Binding this site means covering a small nonpolar patch that is surrounded by polar and charged groups. The target is a BACON domain-containing protein from Chloroflexota. Its strand residues Leu44, Trp45, His46, Ala61 and Ala94 offer surface for packing, while Asp48, Asp58, Glu95 and Asp97 bring negative charge, Lys59 adds a positive one, and exposed backbone can accept or donate hydrogen bonds. A binder must fill the patch without leaving the polar groups around it unsatisfied.

Structures and binding outcomes alike were computed here, not measured, and whether any of these designs really binds is unknown.

Target sequence: MNNYNGEPPPPILSQNLLDFGSLRQGESKTLQEQISNTSNQAMLWHADTDVKHWLTIDKGAGTLQPGQQEIVHVRVDTSSLAIGNHKATLIFSAEGDASSKSVEVAVTLAVTPPPL

The binder was a 94-residue helical minibinder.

Starting binder sequence: SEKEIEREYKEGMKEVKKIKRKRIRNLLRFMYNFVVNGIPNIDETQLKAVDILEQRLVNLIKKEGVSEEEAKNALRIMERIRKMVDKGLAELAQ

Here is the predicted structure of the unmutated complex.
Amino acid sequence: MNNYNGEPPPPILSQNLLDFGSLRQGESKTLQEQISNTSNQAMLWHADTDVKHWLTIDKGAGTLQPGQQEIVHVRVDTSSLAIGNHKATLIFSAEGDASSKSVEVAVTLAVTPPPL
Amino acid sequence: SEKEIEREYKEGMKEVKKIKRKRIRNLLRFMYNFVVNGIPNIDETQLKAVDILEQRLVNLIKKEGVSEEEAKNALRIMERIRKMVDKGLAELAQ
């Protein structure tokens, strides 16, 4: 007997791009992302990223009951980044039968020189 | 502790890749990622989710009718994941 009561849809995100804009080297900035469960079943989710040294998320896994949403905070820290443009991918995944259901979020920023 | 978690993840994922039954392999991969990304902020809701995932794995192993060896391997991986949860809880209690 399959204990799944169907597969949930992919997580619903309020935005698929987190554009941090321009930051001076050494600055940090936080943006919000909303993850929602529009299904009739509890959604177990996790978030991964392809970079960890300058991109962090305050909650990397959680549970959303049917119809619930939550805000997560995505932070960049430019202290170790070279001047120029930087990109990363944040991936939100929910439990699935054959594979995880995932949505990618692009992360972009430009690092400018610090003040003299 | 972050380095230790990364090492455990890499080693555990090597074992997950050896699981032949796709549905069991995929669930174990999800469980590893759920725990690794959740440990810094693990709470009661996430602990209940891990319990649910473990029960689902046990049920899936039974349903899929895999060999005794594959069942033992899948359960060993589940135990590694539980140990990561226990370590994360111990560190947060400090």

In the starting model, helix 2 of the binder laid Phe30 and Phe34 over the target's nonpolar patch, with Asn26, Asn33 and Asn37 alongside. Helix 3 added Gln46, Ala49, Leu53 and Arg56. Each variant below carried one mutation relative to the parent, the best design at that point, which at the outset was the starting design.

N26R changed a helix 2 residue whose side chain hydrogen-bonded to the backbone of target Ala98. Seemingly, the N26R variant's predicted affinity for the target was about the same as the parent's, and the parent was kept. Arg26 lost that hydrogen bond and only grazed Ser99. The bond was probably worth little overall, or its loss was offset in a way the contacts do not show.

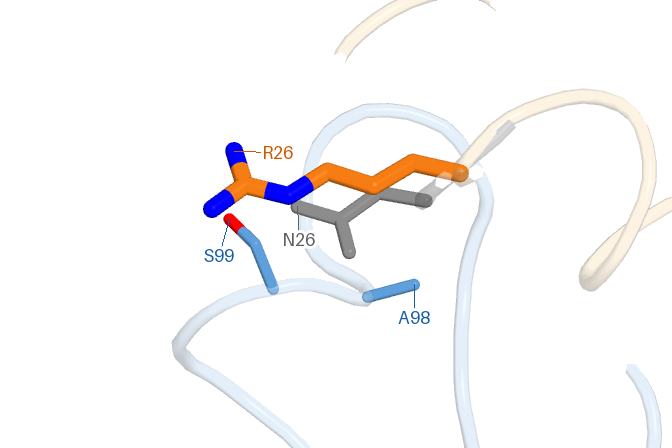
Close-up of N26R with target residues Ala98 and Ser99; the old side chain is gray, the new one orange and the target's residues blue. Here and below, any dashes link polar atoms that lie close in one sampled model; only those that persist from model to model count as bonds in the text.

L53D replaced a helix 3 leucine that packed against target Leu44. With L53D, the modelled association with the target seemed to deteriorate, and by a large margin; the parent stayed in place. No reliable placement of the variant on the target was obtained, so its contacts cannot be read. A likely reason is that a charged aspartate is a poor partner for Leu44, and Glu95 nearby carries the same negative charge.

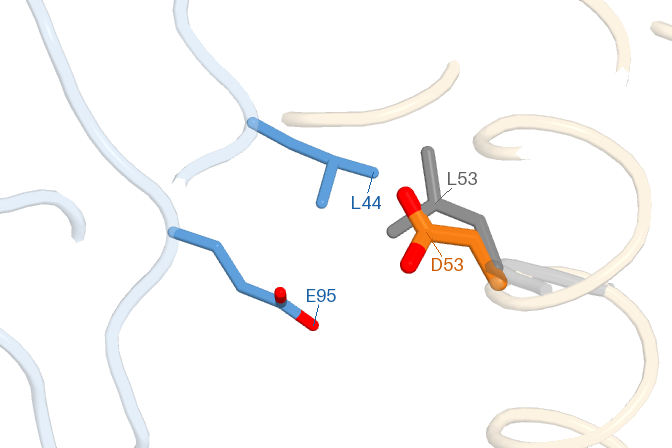
Close-up of L53D, with the variant laid onto the earlier design's pose, and target residues Leu44 and Glu95.

R56K exchanged one positive residue on helix 3 for another. Arg56 had packed against target Glu95 and formed a salt bridge with it. With R56K in place, the binder was predicted to bind the target better, and this variant became the parent. Lys56 kept the contact and salt bridge with Glu95 and added a salt bridge with Asp97, while the binder's Leu53 now also reached Glu95. Engaging two acidic residues instead of one probably accounts for the gain.

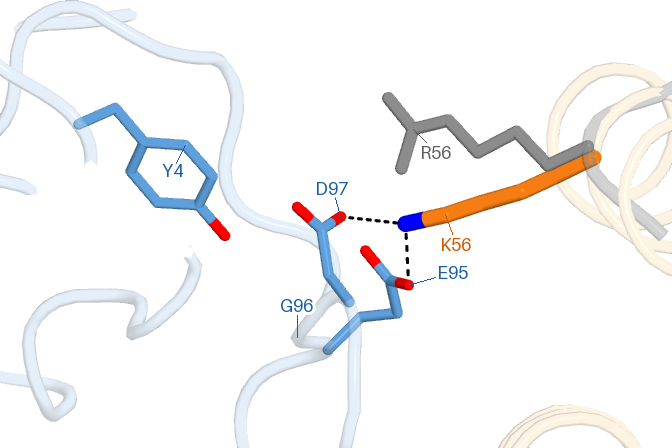
Close-up of R56K with target residues Tyr4, Glu95, Gly96 and Asp97.

F30V trimmed a helix 2 phenylalanine that lay against target Leu44, Trp45, His46, Ala94 and Glu95. The predicted affinity for the target worsened greatly, and the parent was unchanged. The model did not settle on a trustworthy pose, so no new contacts can be described. Valine is much smaller than phenylalanine and not aromatic, and it presumably could not fill the same space.

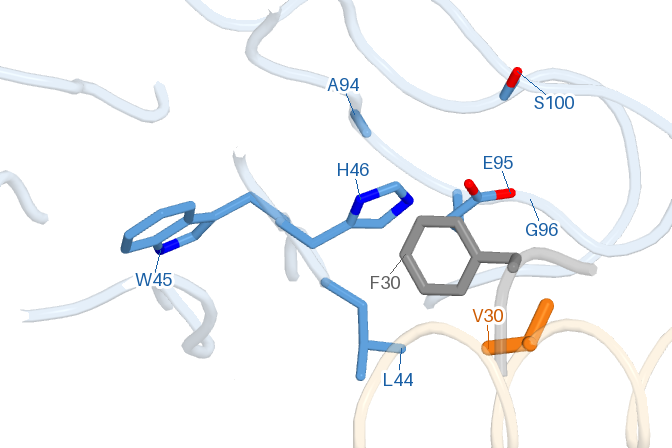
Close-up of F30V with target residues including Leu44, Trp45, His46, Ala94 and Glu95.

N37F altered a helix 2 asparagine whose side chain hydrogen-bonded to the backbone of target Ala47 and to Asp48, and which also touched Gly60. With N37F, the binder was expected to bind the target less avidly, so the parent was retained. Phe37 packed against His46, Ala47, Asp48 and Gly60, a broader contact, but both hydrogen bonds were gone. The extra packing apparently did not repay that polar loss.

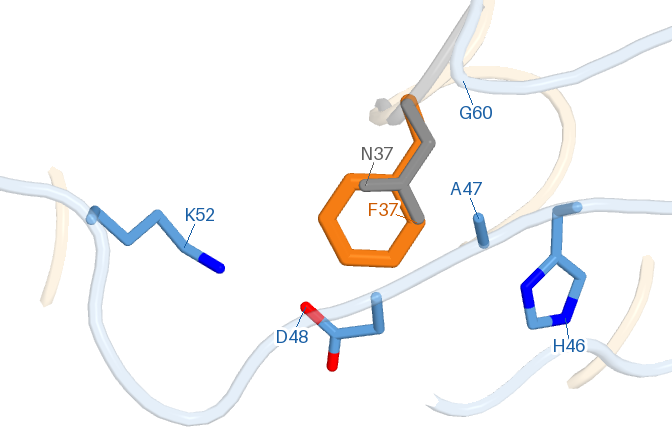
Close-up of N37F with target residues His46, Ala47, Asp48, Lys52 and Gly60.

N41K changed a loop residue that sat loosely near target Asp58 and Lys59. The predicted effect on binding was null, or close to it, and the parent carried on. Lys41 had only a faint contact with Asp58 and none with Lys59. The new charge could in principle favor Asp58 and disfavor Lys59, but with so little contact it probably had no strong influence.

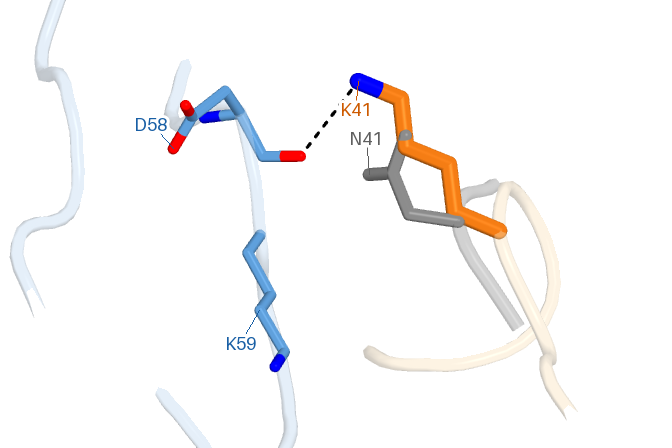
Close-up of N41K with target residues Asp58 and Lys59.

N33H replaced a helix 2 asparagine that packed against target His46. Seemingly, the N33H variant's affinity for the target, as modelled, was higher than the parent's, and it became the new parent. His33 still packed against His46, and it also touched Asp48 and hydrogen-bonded to it. A larger side chain that remained polar could plausibly serve both neighbors at once.

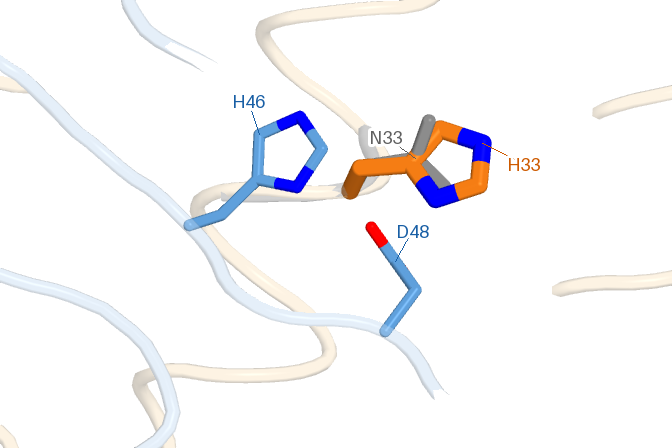
Close-up of N33H with target residues His46 and Asp48.

K56L removed the positive charge gained earlier on helix 3, where Lys56 held salt bridges with target Glu95 and Asp97. With K56L, the predicted association with the target seemed to deteriorate severely, and the parent was not replaced. Leu56 made no lasting contact with the target, and the binder's Leu53 lost its contact with Glu95. A nonpolar side chain cannot pair with acidic residues, which is the likely cause.

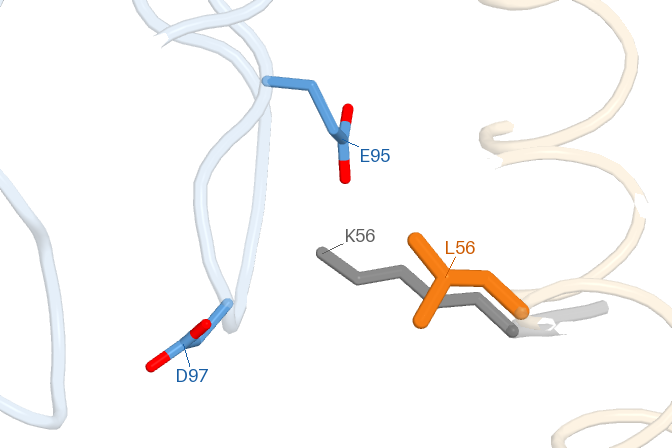
Close-up of K56L with target residues Glu95 and Asp97.

N37V returned to the asparagine that hydrogen-bonded to the backbone of target Ala47 and to Asp48 while resting on Gly60. With N37V in place, the binder was predicted to bind the target much worse, and the parent stood. The predicted complex was too uncertain for contacts to be assigned. Valine's side chain cannot form hydrogen bonds, so the loss of those two probably contributed.

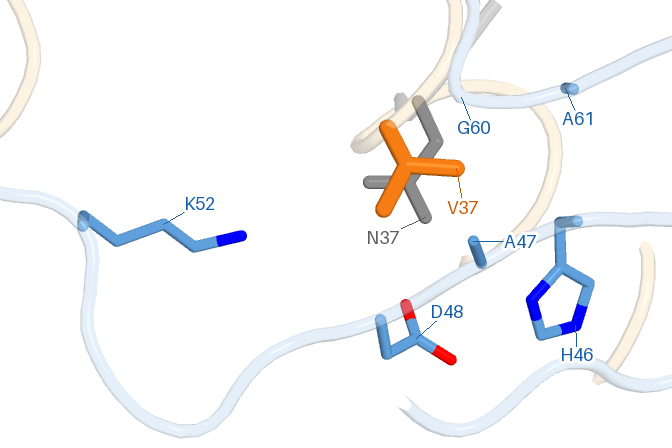
Close-up of N37V with target residues including His46, Ala47, Asp48 and Gly60.

F30I tested another aliphatic residue in place of the phenylalanine that covered target Leu44, His46, Ala94 and Glu95. The predicted affinity for the target worsened, again by a wide margin, and the parent was kept. As with valine, no dependable binding pose emerged. Isoleucine is bulkier than valine but still lacks an aromatic ring, which suggests that greasiness alone was not enough here.

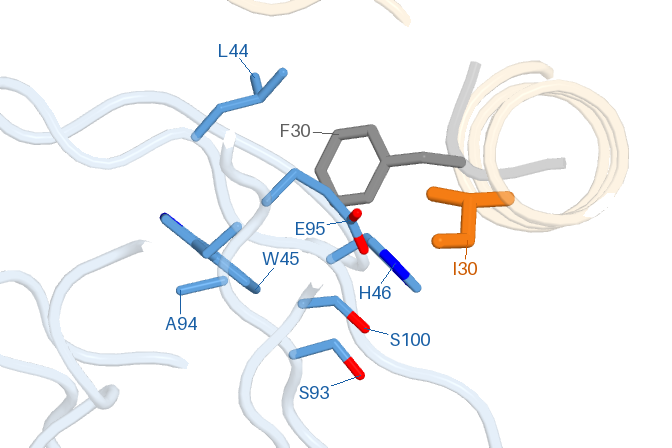
Close-up of F30I with target residues including Leu44, Trp45, His46, Ala94 and Glu95.

G38L put a bulky side chain on helix 2 where Gly38 had come only marginally close to target Ala61. With G38L, the binder was modelled as binding the target less avidly, and the parent remained. Leu38 gained no more than the same marginal contact. Elsewhere in the binder, Phe34 picked up His46, but His33 lost its packing on Asp48, Thr45 its contact with Thr63, and Ala49 its contact with Leu44. The added bulk may have disturbed how the neighboring residues fit.

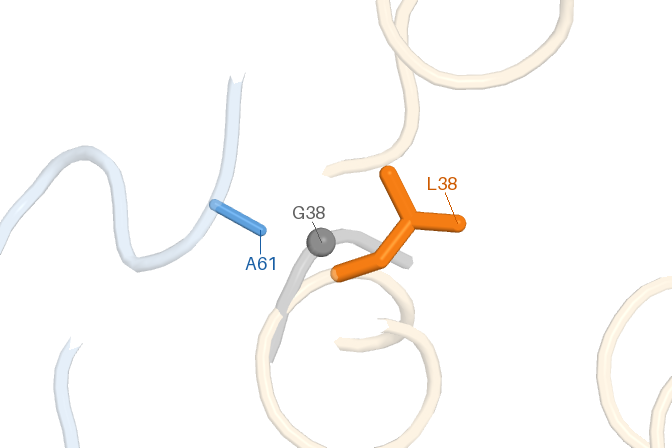
Close-up of G38L with target residue Ala61.

K56Y offered an aromatic ring in place of the lysine that bridged target Glu95 and Asp97. The predicted effect on binding was unfavorable, and the parent went forward unchanged. Tyr56 packed against Glu95 but formed no salt bridge. The binder's Phe30 gained a contact with Ser93, while Thr45 lost Thr63. Tyrosine is normally uncharged, so it probably could not replace lysine's attraction to the two acids.

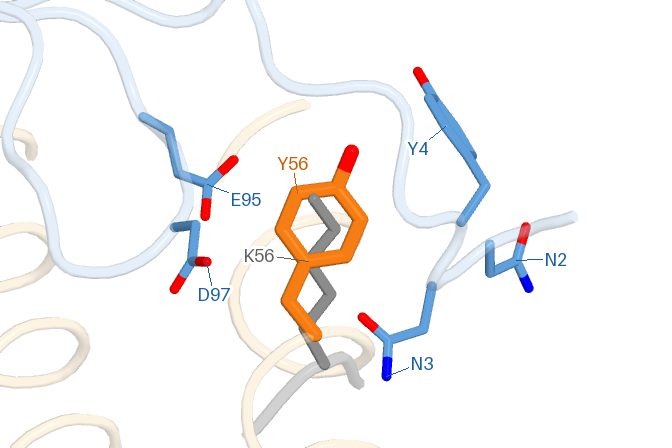
Close-up of K56Y with target residues including Tyr4, Glu95 and Asp97.

H33Y changed the histidine that packed against target His46 and Asp48 and hydrogen-bonded to Asp48. Seemingly, the H33Y variant's predicted affinity for the target was lower than the parent's, so the parent held its place. Tyr33 still packed against both residues, but the hydrogen bond to Asp48 was absent. That missing bond is the most visible difference and a likely part of the reason.

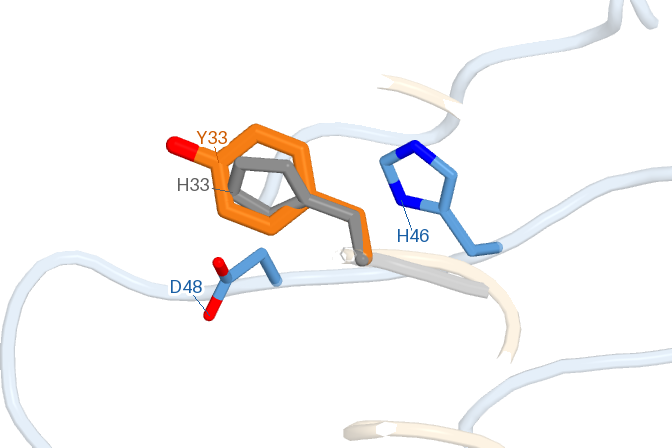
Close-up of H33Y with target residues His46 and Asp48.

Y9K altered a helix 1 residue at the edge of the interface, where Tyr9 had no steady contact with the target. With Y9K, the modelled association with the target seemed to improve, and this variant became the parent. Lys9 came only faintly near Asp48, and the binder's Gln46 lost a hydrogen bond to the backbone of Ala61. Attraction between lysine and the acidic Asp48 may have helped, but the contacts do not really explain the gain.

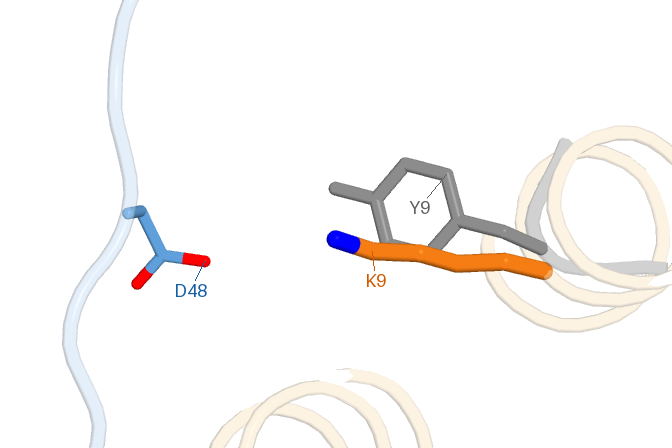
Close-up of Y9K with target residue Asp48.

L53K placed a positive charge where Leu53 packed against target Leu44 and Glu95. With L53K in place, the binder was predicted to bind the target far worse, and the parent was retained. Lys53 kept both contacts and even gained a salt bridge with Glu95. Among other shifts, the binder's Arg23 lost its hydrogen bond to the backbone of Asp97, and His33 its packing on Asp48. Holding a charge against Leu44 may have been costly, though the contacts alone do not account for so large a drop.

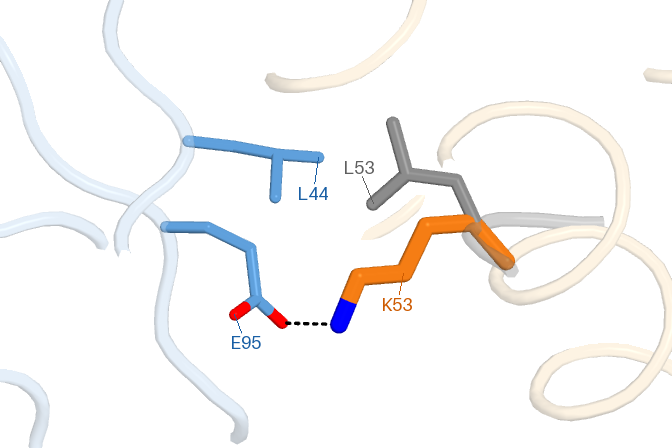
Close-up of L53K with target residues Leu44 and Glu95.

F30M tried a long, flexible, nonpolar side chain in place of the phenylalanine resting on target Leu44, His46, Ala94 and Glu95. The predicted affinity for the target worsened, and the parent was not displaced. The whole binder shifted in the model. Met30 packed against Tyr4, Glu95, Gly96 and Asp97 instead, and the binder's His33 lost its contacts with Asp48, although Lys9 formed a salt bridge there. Without the aromatic ring, the original placement was apparently harder to hold.

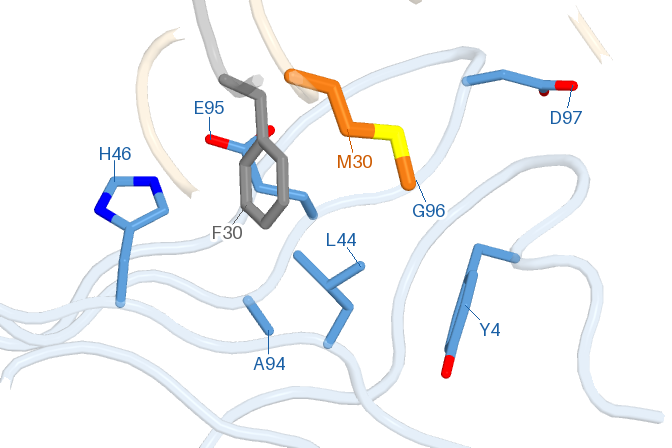
Close-up of F30M with target residues including Tyr4, Leu44, His46, Ala94, Glu95 and Asp97.

F34L shortened the other helix 2 phenylalanine, which packed against target Leu44, Trp45 and Ala61. With F34L, the binder was expected to bind the target less avidly, and the parent stayed. Leu34 touched His46 and Ala61 but no longer Leu44 or Trp45. The binder's Asp43 and Thr45 gained polar contacts with Lys59 and Thr63, while His33 lost its packing on Asp48. The smaller, non-aromatic side chain probably covered the nonpolar patch less well, and the new polar contacts did not make up for it.

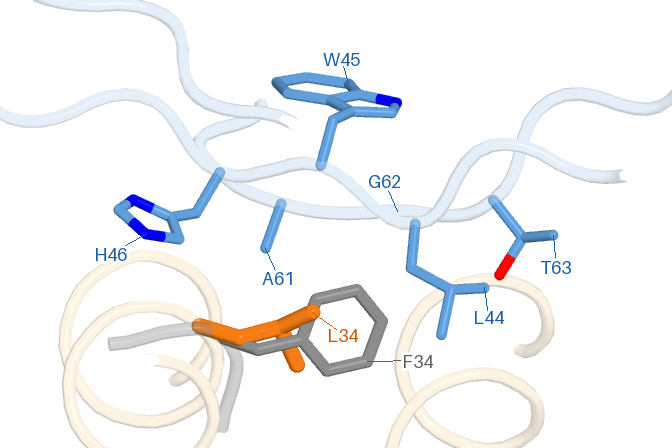
Close-up of F34L with target residues including Leu44, Trp45, His46 and Ala61.

H33R swapped the histidine that packed against target His46 and Asp48, and hydrogen-bonded to Asp48, for a longer, positively charged residue. The predicted effect on binding was unfavorable, and the parent was again kept. Arg33 packed against His46 only, and the binder's Arg23 lost its hydrogen bond to the backbone of Asp97. Opposite charge should favor Asp48, but the modelled arginine did not engage it, which may explain the decline.

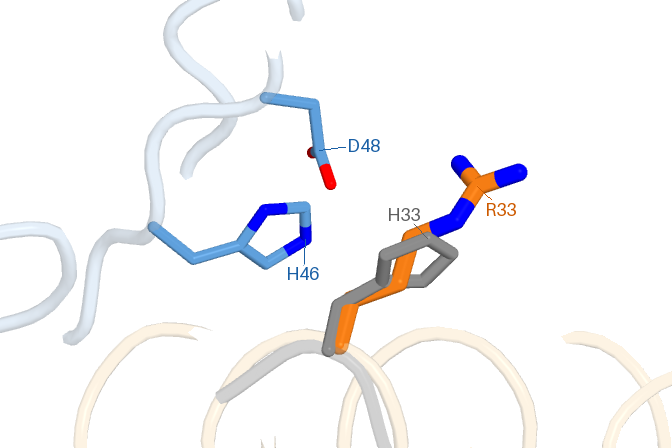
Close-up of H33R with target residues His46 and Asp48.

The best design overall was therefore the Y9K variant, which carried R56K, N33H and Y9K together. It was predicted to bind far better than the starting design, and its modelled interface was confident.

Final binder sequence: SEKEIEREKKEGMKEVKKIKRKRIRNLLRFMYHFVVNGIPNIDETQLKAVDILEQKLVNLIKKEGVSEEEAKNALRIMERIRKMVDKGLAELAQ

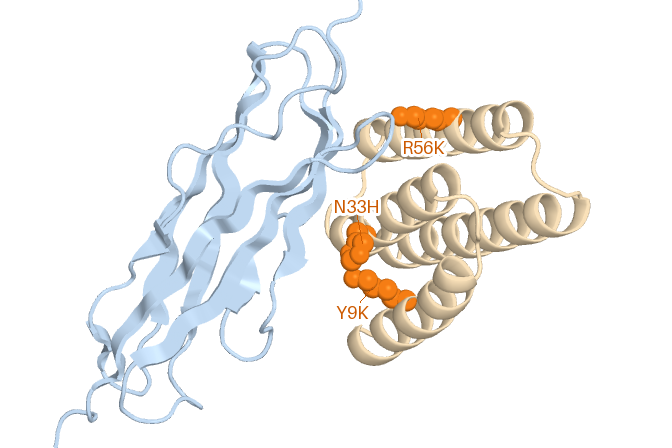
The whole final complex, with the target in pale blue, the binder in pale orange, and the side chains that differ from the start shown as orange spheres.

The predictions favor a binder that sets aromatic side chains on the nonpolar patch and polar or positive ones around it. Position 30 called for phenylalanine against Leu44, His46, Ala94 and Glu95: valine and isoleucine were much worse, and methionine was worse. Position 34 also favored phenylalanine, at least over leucine. Position 53 suited leucine against Leu44. Both charged replacements were predicted to be far worse, even the lysine that paired with Glu95.

Around the patch, position 56 wanted a positive charge facing Glu95 and Asp97. Lysine did better than arginine, while leucine and tyrosine both fell short. Position 37 favored asparagine, which hydrogen-bonded to the backbone of Ala47 and to Asp48; neither phenylalanine nor valine could stand in for it. Position 33 favored histidine, which combined packing on His46 with a hydrogen bond to Asp48. Asparagine, tyrosine and arginine each lacked that bond and ranked lower.

Other positions taught less. Lysine at position 9 was predicted to help, for reasons the contacts leave open. Arginine at 26 and lysine at 41 changed little, and glycine at 38 was better left without a bulky side chain. Arg23, Thr45, Gln46 and Ala49 also touched the target in the final model, but they were never varied, so their importance is untested.

The predictions advise against charge on Leu44, against aliphatic replacements for the two phenylalanines, and against giving up polar contacts with Asp48, Glu95 or Asp97 for extra packing. They also caution that a new contact, even a salt bridge, does not guarantee a better design.